Client: A lone tryptophan in a short helix near the C-terminus stands out at this site on an archaeal YkgJ family cysteine cluster protein.

The target is: MINYYSSEDKIMKLVHPCRCNKCENPCKFGSGAFIKGEISKSAKLMGLKKKKFEKEYTEELTKFNTTLRRPKILREDDKPYGKCIFYEEDVGCKIHQAKPYECKVAMGCKSYGEELITWFDLKFFLNPEDKESLRQYKIYVESGGHVLDGAQLEHFKEKIKELDDYKDIKKSRHKDWDKILGLKDEDSK

The starting minibinder, 66 residues long, is: MSEKFLKAFKTLKDFLFEFGMYDNRKELKERLYESDPNDDEAAIKTLIEVGKKSFGKDFDILEVIK

Co-folded model of the target and the binder:
Amino acid sequence: MINYYSSEDKIMKLVHPCRCNKCENPCKFGSGAFIKGEISKSAKLMGLKKKKFEKEYTEELTKFNTTLRRPKILREDDKPYGKCIFYEEDVGCKIHQAKPYECKVAMGCKSYGEELITWFDLKFFLNPEDKESLRQYKIYVESGGHVLDGAQLEHFKEKIKELDDYKDIKKSRHKDWDKILGLKDEDSK
Amino acid sequence: MSEKFLKAFKTLKDFLFEFGMYDNRKELKERLYESDPNDDEAAIKTLIEVGKKSFGKDFDILEVIK
């Protein structure tokens, strides 16, 4: 149902505001990315100028060689994860009305929640016109990343041919590893 | 493979993606592929080593999944 070509309108019909434990739990370990125009809205909600809000409350996040901004996460020690700066244990998200688009599509309580997050990543981070984005996507898929229908590596094969270095991931010497790691057979095209 | 391994692998894999460490995801897969899938201890050791390589000496994937 959710695939690479799903429109934002279709996706937004599958989501709704939710404050349940499964939907709020990701805020304890990270934050979702803003898309175009959203930082201005969130800054306005907090009564701040855009530049001040960006500096004090957001950080960069790069996936597939595309950089978006997300709410800062409060990391302890050398941990790569942390609580979202806008999450309070008894309150929830302090910017819920203007939360990042990735947070709006994150439906932790739905069986299709993983597909929604994958759709966001492929829609807003993956750039098929950027060779480095495709190199990272190829590695992601070949190392067990979730793939939506319509975004299989074969759909990018002409552009991937231009990435000669990307043939380095070897096939398994033991077939049981593919099953153990949950890799799809299509990853071996 | 143990449930501990599967939980640790999924968590580490997702962290490597979330932080843009695609070459480390490639290394993780390649090292596991060269090991014996019946040797749970060696596979878990690989997860620990890749985790420390990616996120620092104090990172411990087994502590993360507790």

How do they meet?

Consultant: That tryptophan, W177, and nearby L181 lie against binder F5, L32 and Y33. Binder Y22 sits among target F64, Q136, I139 and Y140, while several binder phenylalanines gather around the target loop carrying P80 and Y81. Every structure here is predicted, and every effect comes from comparing modelled interfaces, with nothing measured.

Client: Does F15S make this a weaker binder?

Consultant: Yes, it is predicted to be weaker. F15, in the binder's first helix, rests against target P80 and Y81, and with serine the complex has no reliable arrangement. A small polar side chain probably cannot cover those rings.

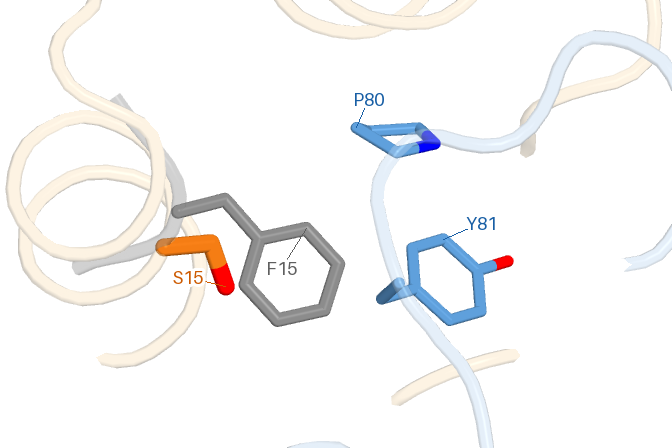
F15S beside target P80 and Y81, with the old side chain gray, the new one orange and target residues blue. These views use one predicted model apiece and draw its polar contacts as dashes; the description keeps to bonds found in a majority of the models.

Client: Would you expect F59M to destabilise the complex?

Consultant: No, predicted stability stays about the same, so the working design keeps F59. This binder loop residue lies on target P80, whereas methionine only grazes D78. Binder F19 picks up target I73, which may offset the loss.

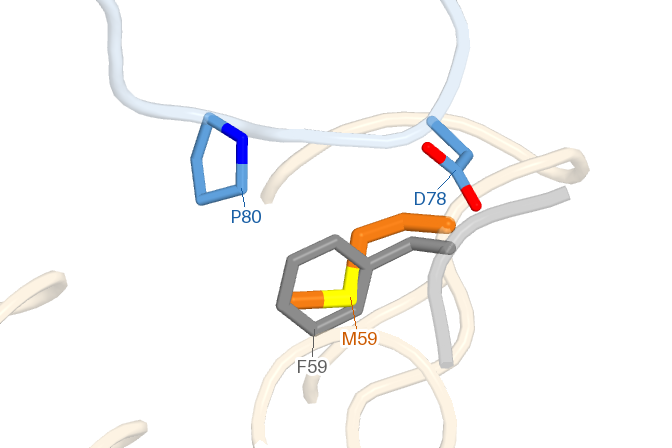
F59M with target D78 and P80.

Client: Would swapping the working design for the candidate with K26V and Y33I improve our hit?

Consultant: No, it is a lateral change in the predictions, and neither mutation stays. Both are in the binder's second helix. Valine keeps target I169 but loses I139. Isoleucine keeps target W177 and adds K170, but gives up L181 and the hydrogen bond to D78. Their separate effects are unknown.

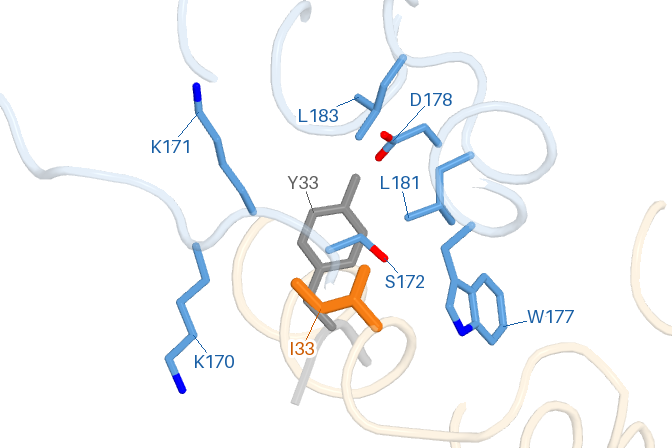
Y33I among target K170, S172, W177, D178 and L181.

Client: Is binding lost with F19N?

Consultant: No, predicted binding is gained, and N19 joins the working design. Phenylalanine at this first-helix position leans on target P80, while asparagine hydrogen-bonds to that residue's backbone. An amide may suit the exposed loop backbone better, even though binder E18 loses its salt bridge to target R70 and binder Y22 loses target Y140.

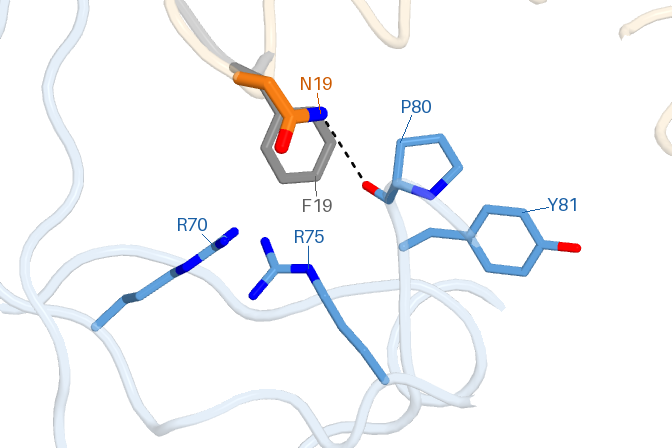
F19N near target R70, P80 and Y81.

Client: Can you tell me whether Y22R weakens the binder?

Consultant: Yes, it is predicted to be far weaker. Y22, in the second helix, nestles against target F64, Q136 and I139 and hydrogen-bonds to the F64 backbone. The arginine candidate cannot be placed with confidence. A flexible, charged side chain seems a poor match for this largely nonpolar pocket.

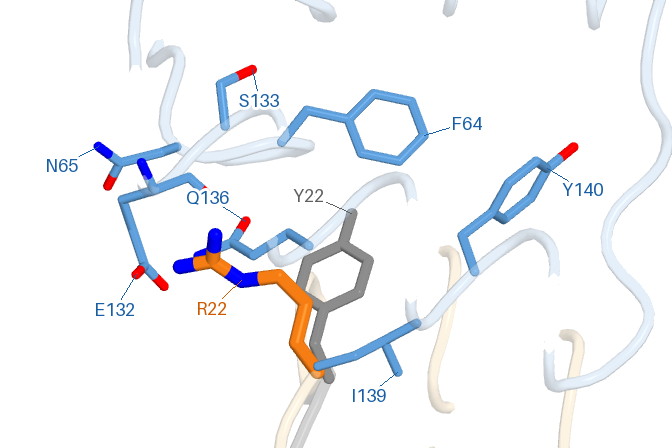
Y22R laid onto the earlier design's pose, among target F64, Q136, I139 and Y140.

Client: Is Y33K likely to destabilise the complex?

Consultant: Yes, the modelled complex is less stable. Binder Y33 covers target K171, S172, W177 and L181 and hydrogen-bonds to D78, while lysine leaves the docking uncertain. This version of the binder may depend on those tyrosine contacts.

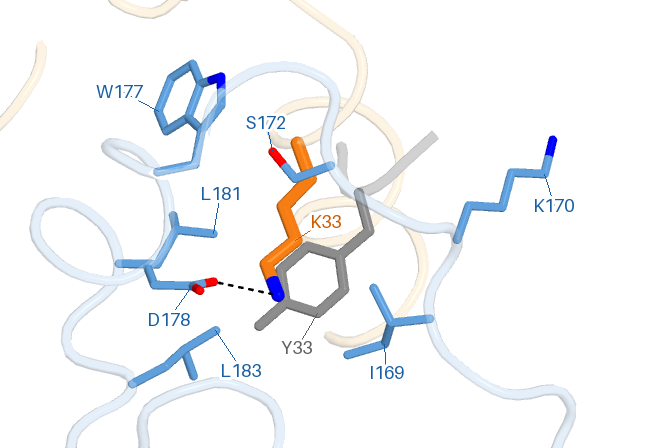
Y33K with target S172, W177, D178 and L181.

Client: Would moving to L32F improve our hit?

Consultant: No, it is a predicted setback. Binder L32, in the second helix, touches target W177 and hydrogen-bonds to it through the backbone. Phenylalanine keeps both and adds L181, but binder Y22 and R25 lose their packing against target F64 and S143, respectively. The larger ring may nudge the helix out of place.

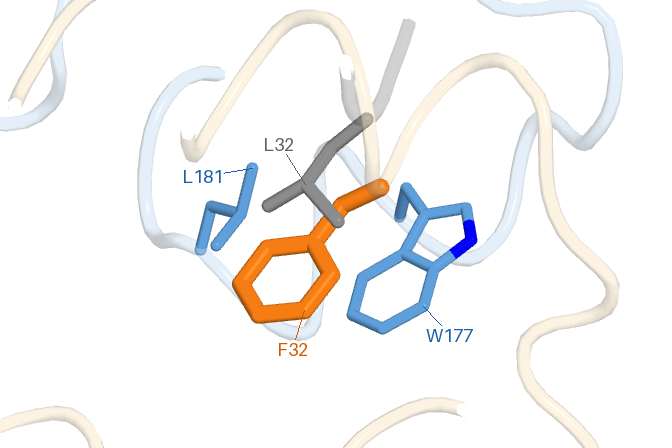
L32F beside target W177 and L181.

Client: Is binding lost with L32W?

Consultant: Yes, predicted binding declines sharply. Leucine's fit against target W177 gives way to no dependable pose. Together with L32F, this suggests that room here is limited.

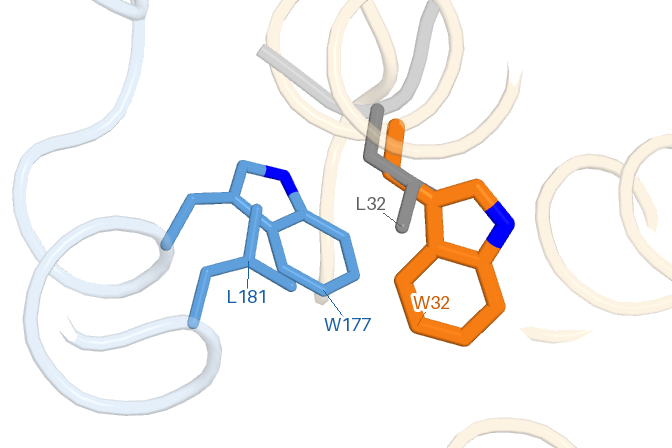
L32W beside target W177 and L181.

Client: Does F17L give a weaker binder?

Consultant: Yes, weaker by prediction. F17, in the first helix, spans target K63, F64, D121 and Y140. Leucine reaches only Y140, and binder E18 loses its salt bridge to target K63. The ring's reach probably matters.

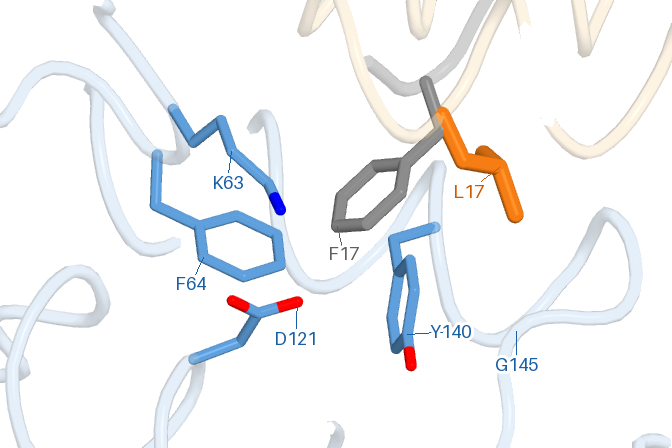
F17L among target K63, F64, D121 and Y140.

Client: Would you expect R25F to destabilise the complex?

Consultant: No, the complex is predicted to be greatly stabilised, and F25 is carried forward. Arginine, in the second helix, lies against target Y140 and S143, hydrogen-bonding to the serine and to the Y140 backbone. Phenylalanine simply rests on S143. Binder K13 shifts its hydrogen bond from the backbone of target G144 to that of S143, binder F17 trades target K63 and F64 for S143, and binder M1 gains target W177. A ring may be cheaper to bury than a charge, though the contacts do not readily explain so large a gain.

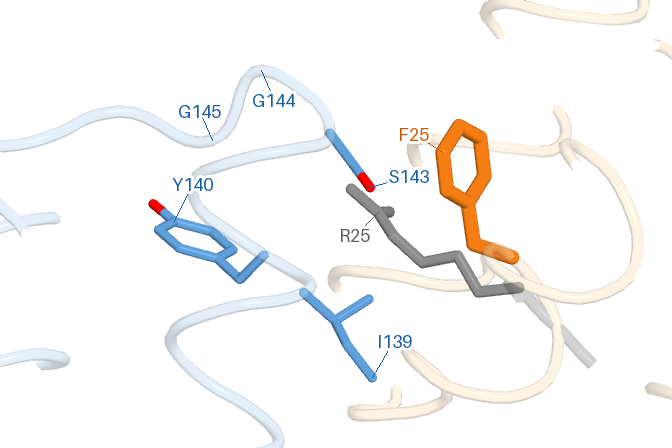
R25F near target Y140, S143 and G144.

Client: With F25 in place, would Y33K improve on the working design?

Consultant: No, this time it is predicted to be a lateral change, and Y33 stays. Tyrosine touches target S172 and W177 and hydrogen-bonds to D178. Lysine instead lies along target I169, S172 and L183 and bonds to the K170 backbone. The same mutation hurts alongside R25, so F25 may steady the binder enough to tolerate it.

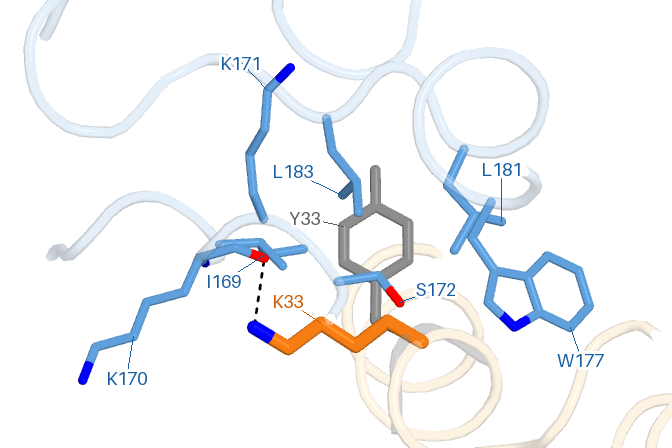
Y33K with target I169, K170, S172, W177 and L183.

Client: Do we lose binding with Y22G?

Consultant: Yes, computed binding falls steeply. The binder's ring sits among target F64, Q136, I139 and Y140, and without it no convincing complex forms. Glycine presumably leaves the pocket empty and may also loosen the helix.

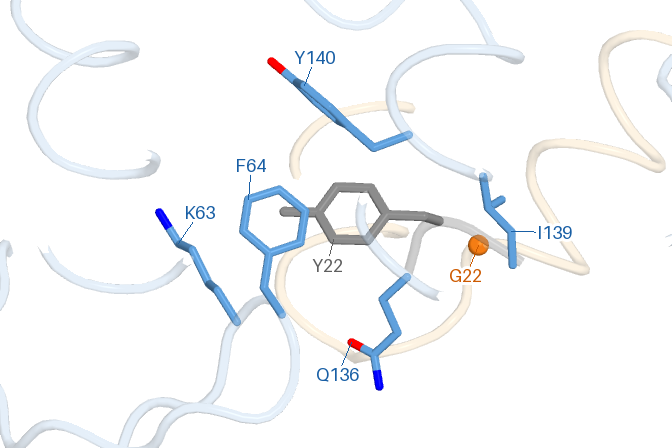
Y22G among target F64, Q136, I139 and Y140.

Client: Is the F5D candidate a weaker binder?

Consultant: Yes, much weaker in the predictions. F5, in the first helix, covers target W177 and L181, while aspartate holds no lasting contact. Binder L6 and F9 gain contacts nearby, but M1 loses target W177 and I180, and binder K13 loses its hydrogen bond. A carboxylate probably fits this greasy patch badly.

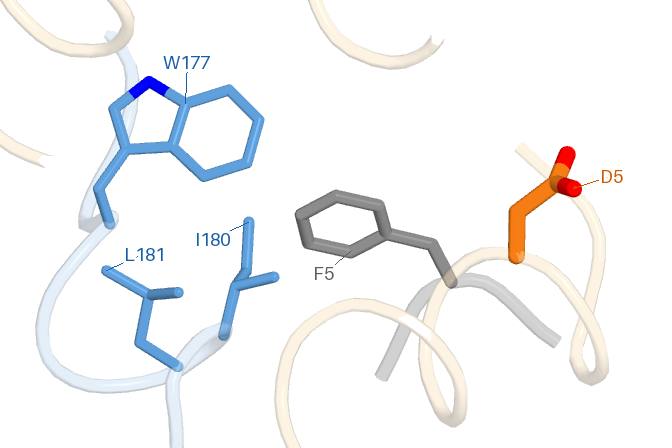
F5D beside target W177, I180 and L181.

Client: Would Y22F and K26E together destabilise the complex?

Consultant: No, it is expected to be stabilised, and both enter the working design. F22 touches the same target residues as tyrosine, and E26 touches target I139 as lysine does. Elsewhere, the backbone of binder K57 gains a hydrogen bond to target D78, and binder Y33 takes over target H174 from P37. The contacts offer no clear cause, and neither mutation can be credited alone.

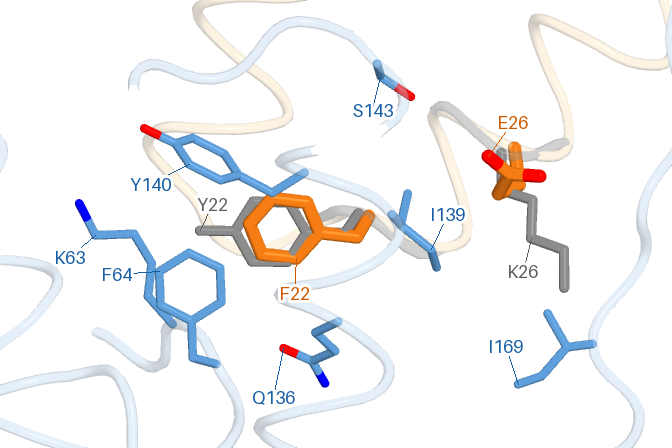
Y22F and K26E with target F64, Q136, I139 and Y140.

Client: Would swapping in K13T improve our hit?

Consultant: No, it is a large predicted setback. K13 reaches from the binder's first helix to hydrogen-bond with the backbone of target S143, and the threonine candidate has no trustworthy placement. Threonine is probably too short for that bond, and its branching is less suited to a helix.

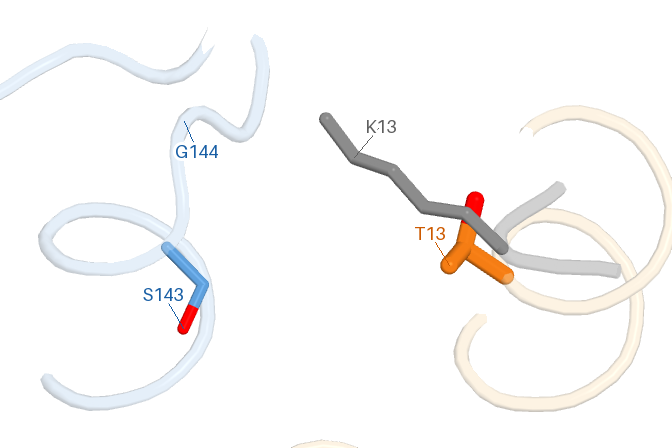
K13T near target S143 and G144.

Client: Is binding lost with L32V and V64S?

Consultant: Yes, modelled binding declines. V32 keeps leucine's packing and backbone bond with target W177 but no longer reaches L181. In the binder's fourth helix, V64 touches target Y81, whereas serine finds no steady partner. Either loss of nonpolar contact could be responsible.

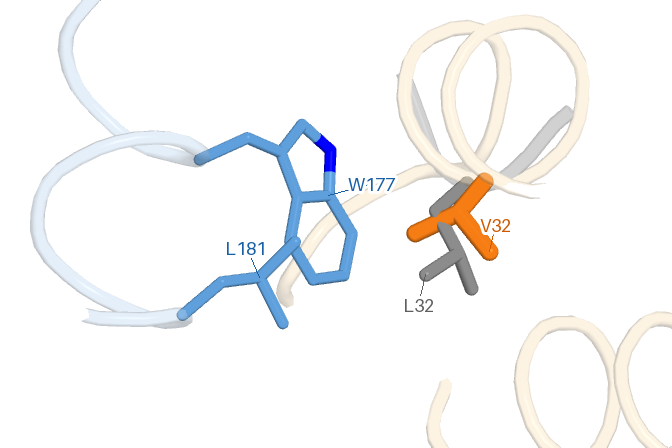
L32V beside target W177 and L181.

Client: Do F9Y and F22L together make the binder weaker?

Consultant: Yes, it is predicted to be far weaker. F9, in the first helix, touches target L181, and F22 fills the pocket beside target F64. With both mutations, the binder's position is unresolved. The added hydroxyl may clash with a nonpolar surface, or leucine may underfill the pocket, but the pair does not tell us which.

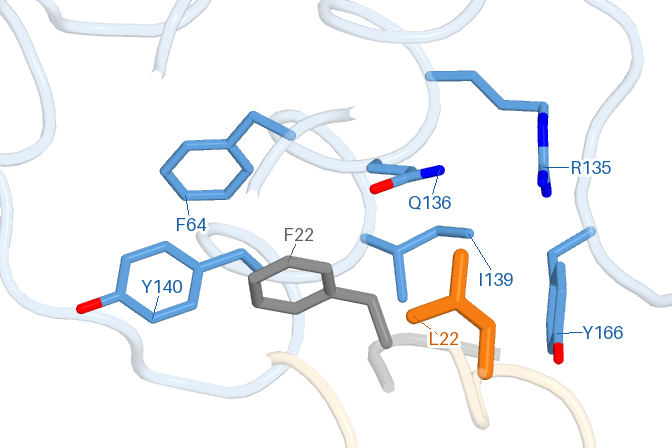
F22L among target F64, Q136, I139 and Y140.

Client: Which candidate ranks highest overall?

Consultant: The one carrying F19N, Y22F, R25F and K26E, which has a confident modelled interface and is predicted to bind far better than the start.

Its sequence is: MSEKFLKAFKTLKDFLFENGMFDNFEELKERLYESDPNDDEAAIKTLIEVGKKSFGKDFDILEVIK

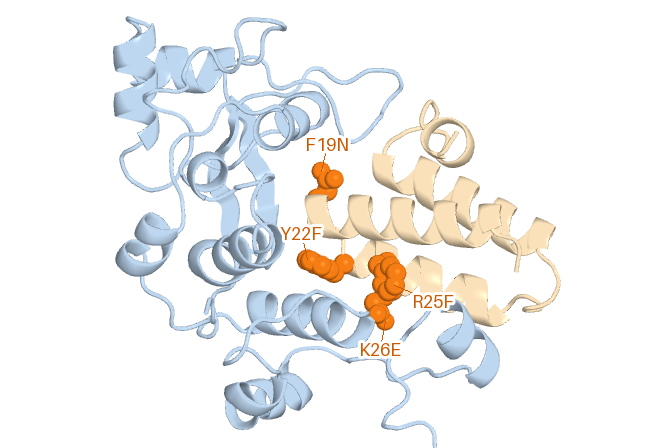
The whole final complex, with the target pale blue, the binder pale orange and side chains that differ from the start as orange spheres.

Client: So what does this target want from a binder?

Consultant: The predictions favor an aromatic ring at binder position 22, set among target F64, Q136, I139 and Y140. Around target S143, they favor phenylalanines at binder positions 17 and 25, with a lysine at 13 to reach the backbone. Target W177 and L181 suit nonpolar cover from binder F5 and a medium-sized leucine at 32. At the target's P80 and Y81 loop, binder F15 is preferred to serine, and asparagine beats phenylalanine at 19, although its hydrogen bond is absent from the final complex. Binder E26 is supported only in company with F22. Position 59 tolerates methionine, and tyrosine is the safer choice at 33, where lysine's effect depends on the rest of the design.

The predictions argue against arginine or glycine at 22, aspartate at 5, shorter side chains at 13, 15 or 17, and bulky rings at 32.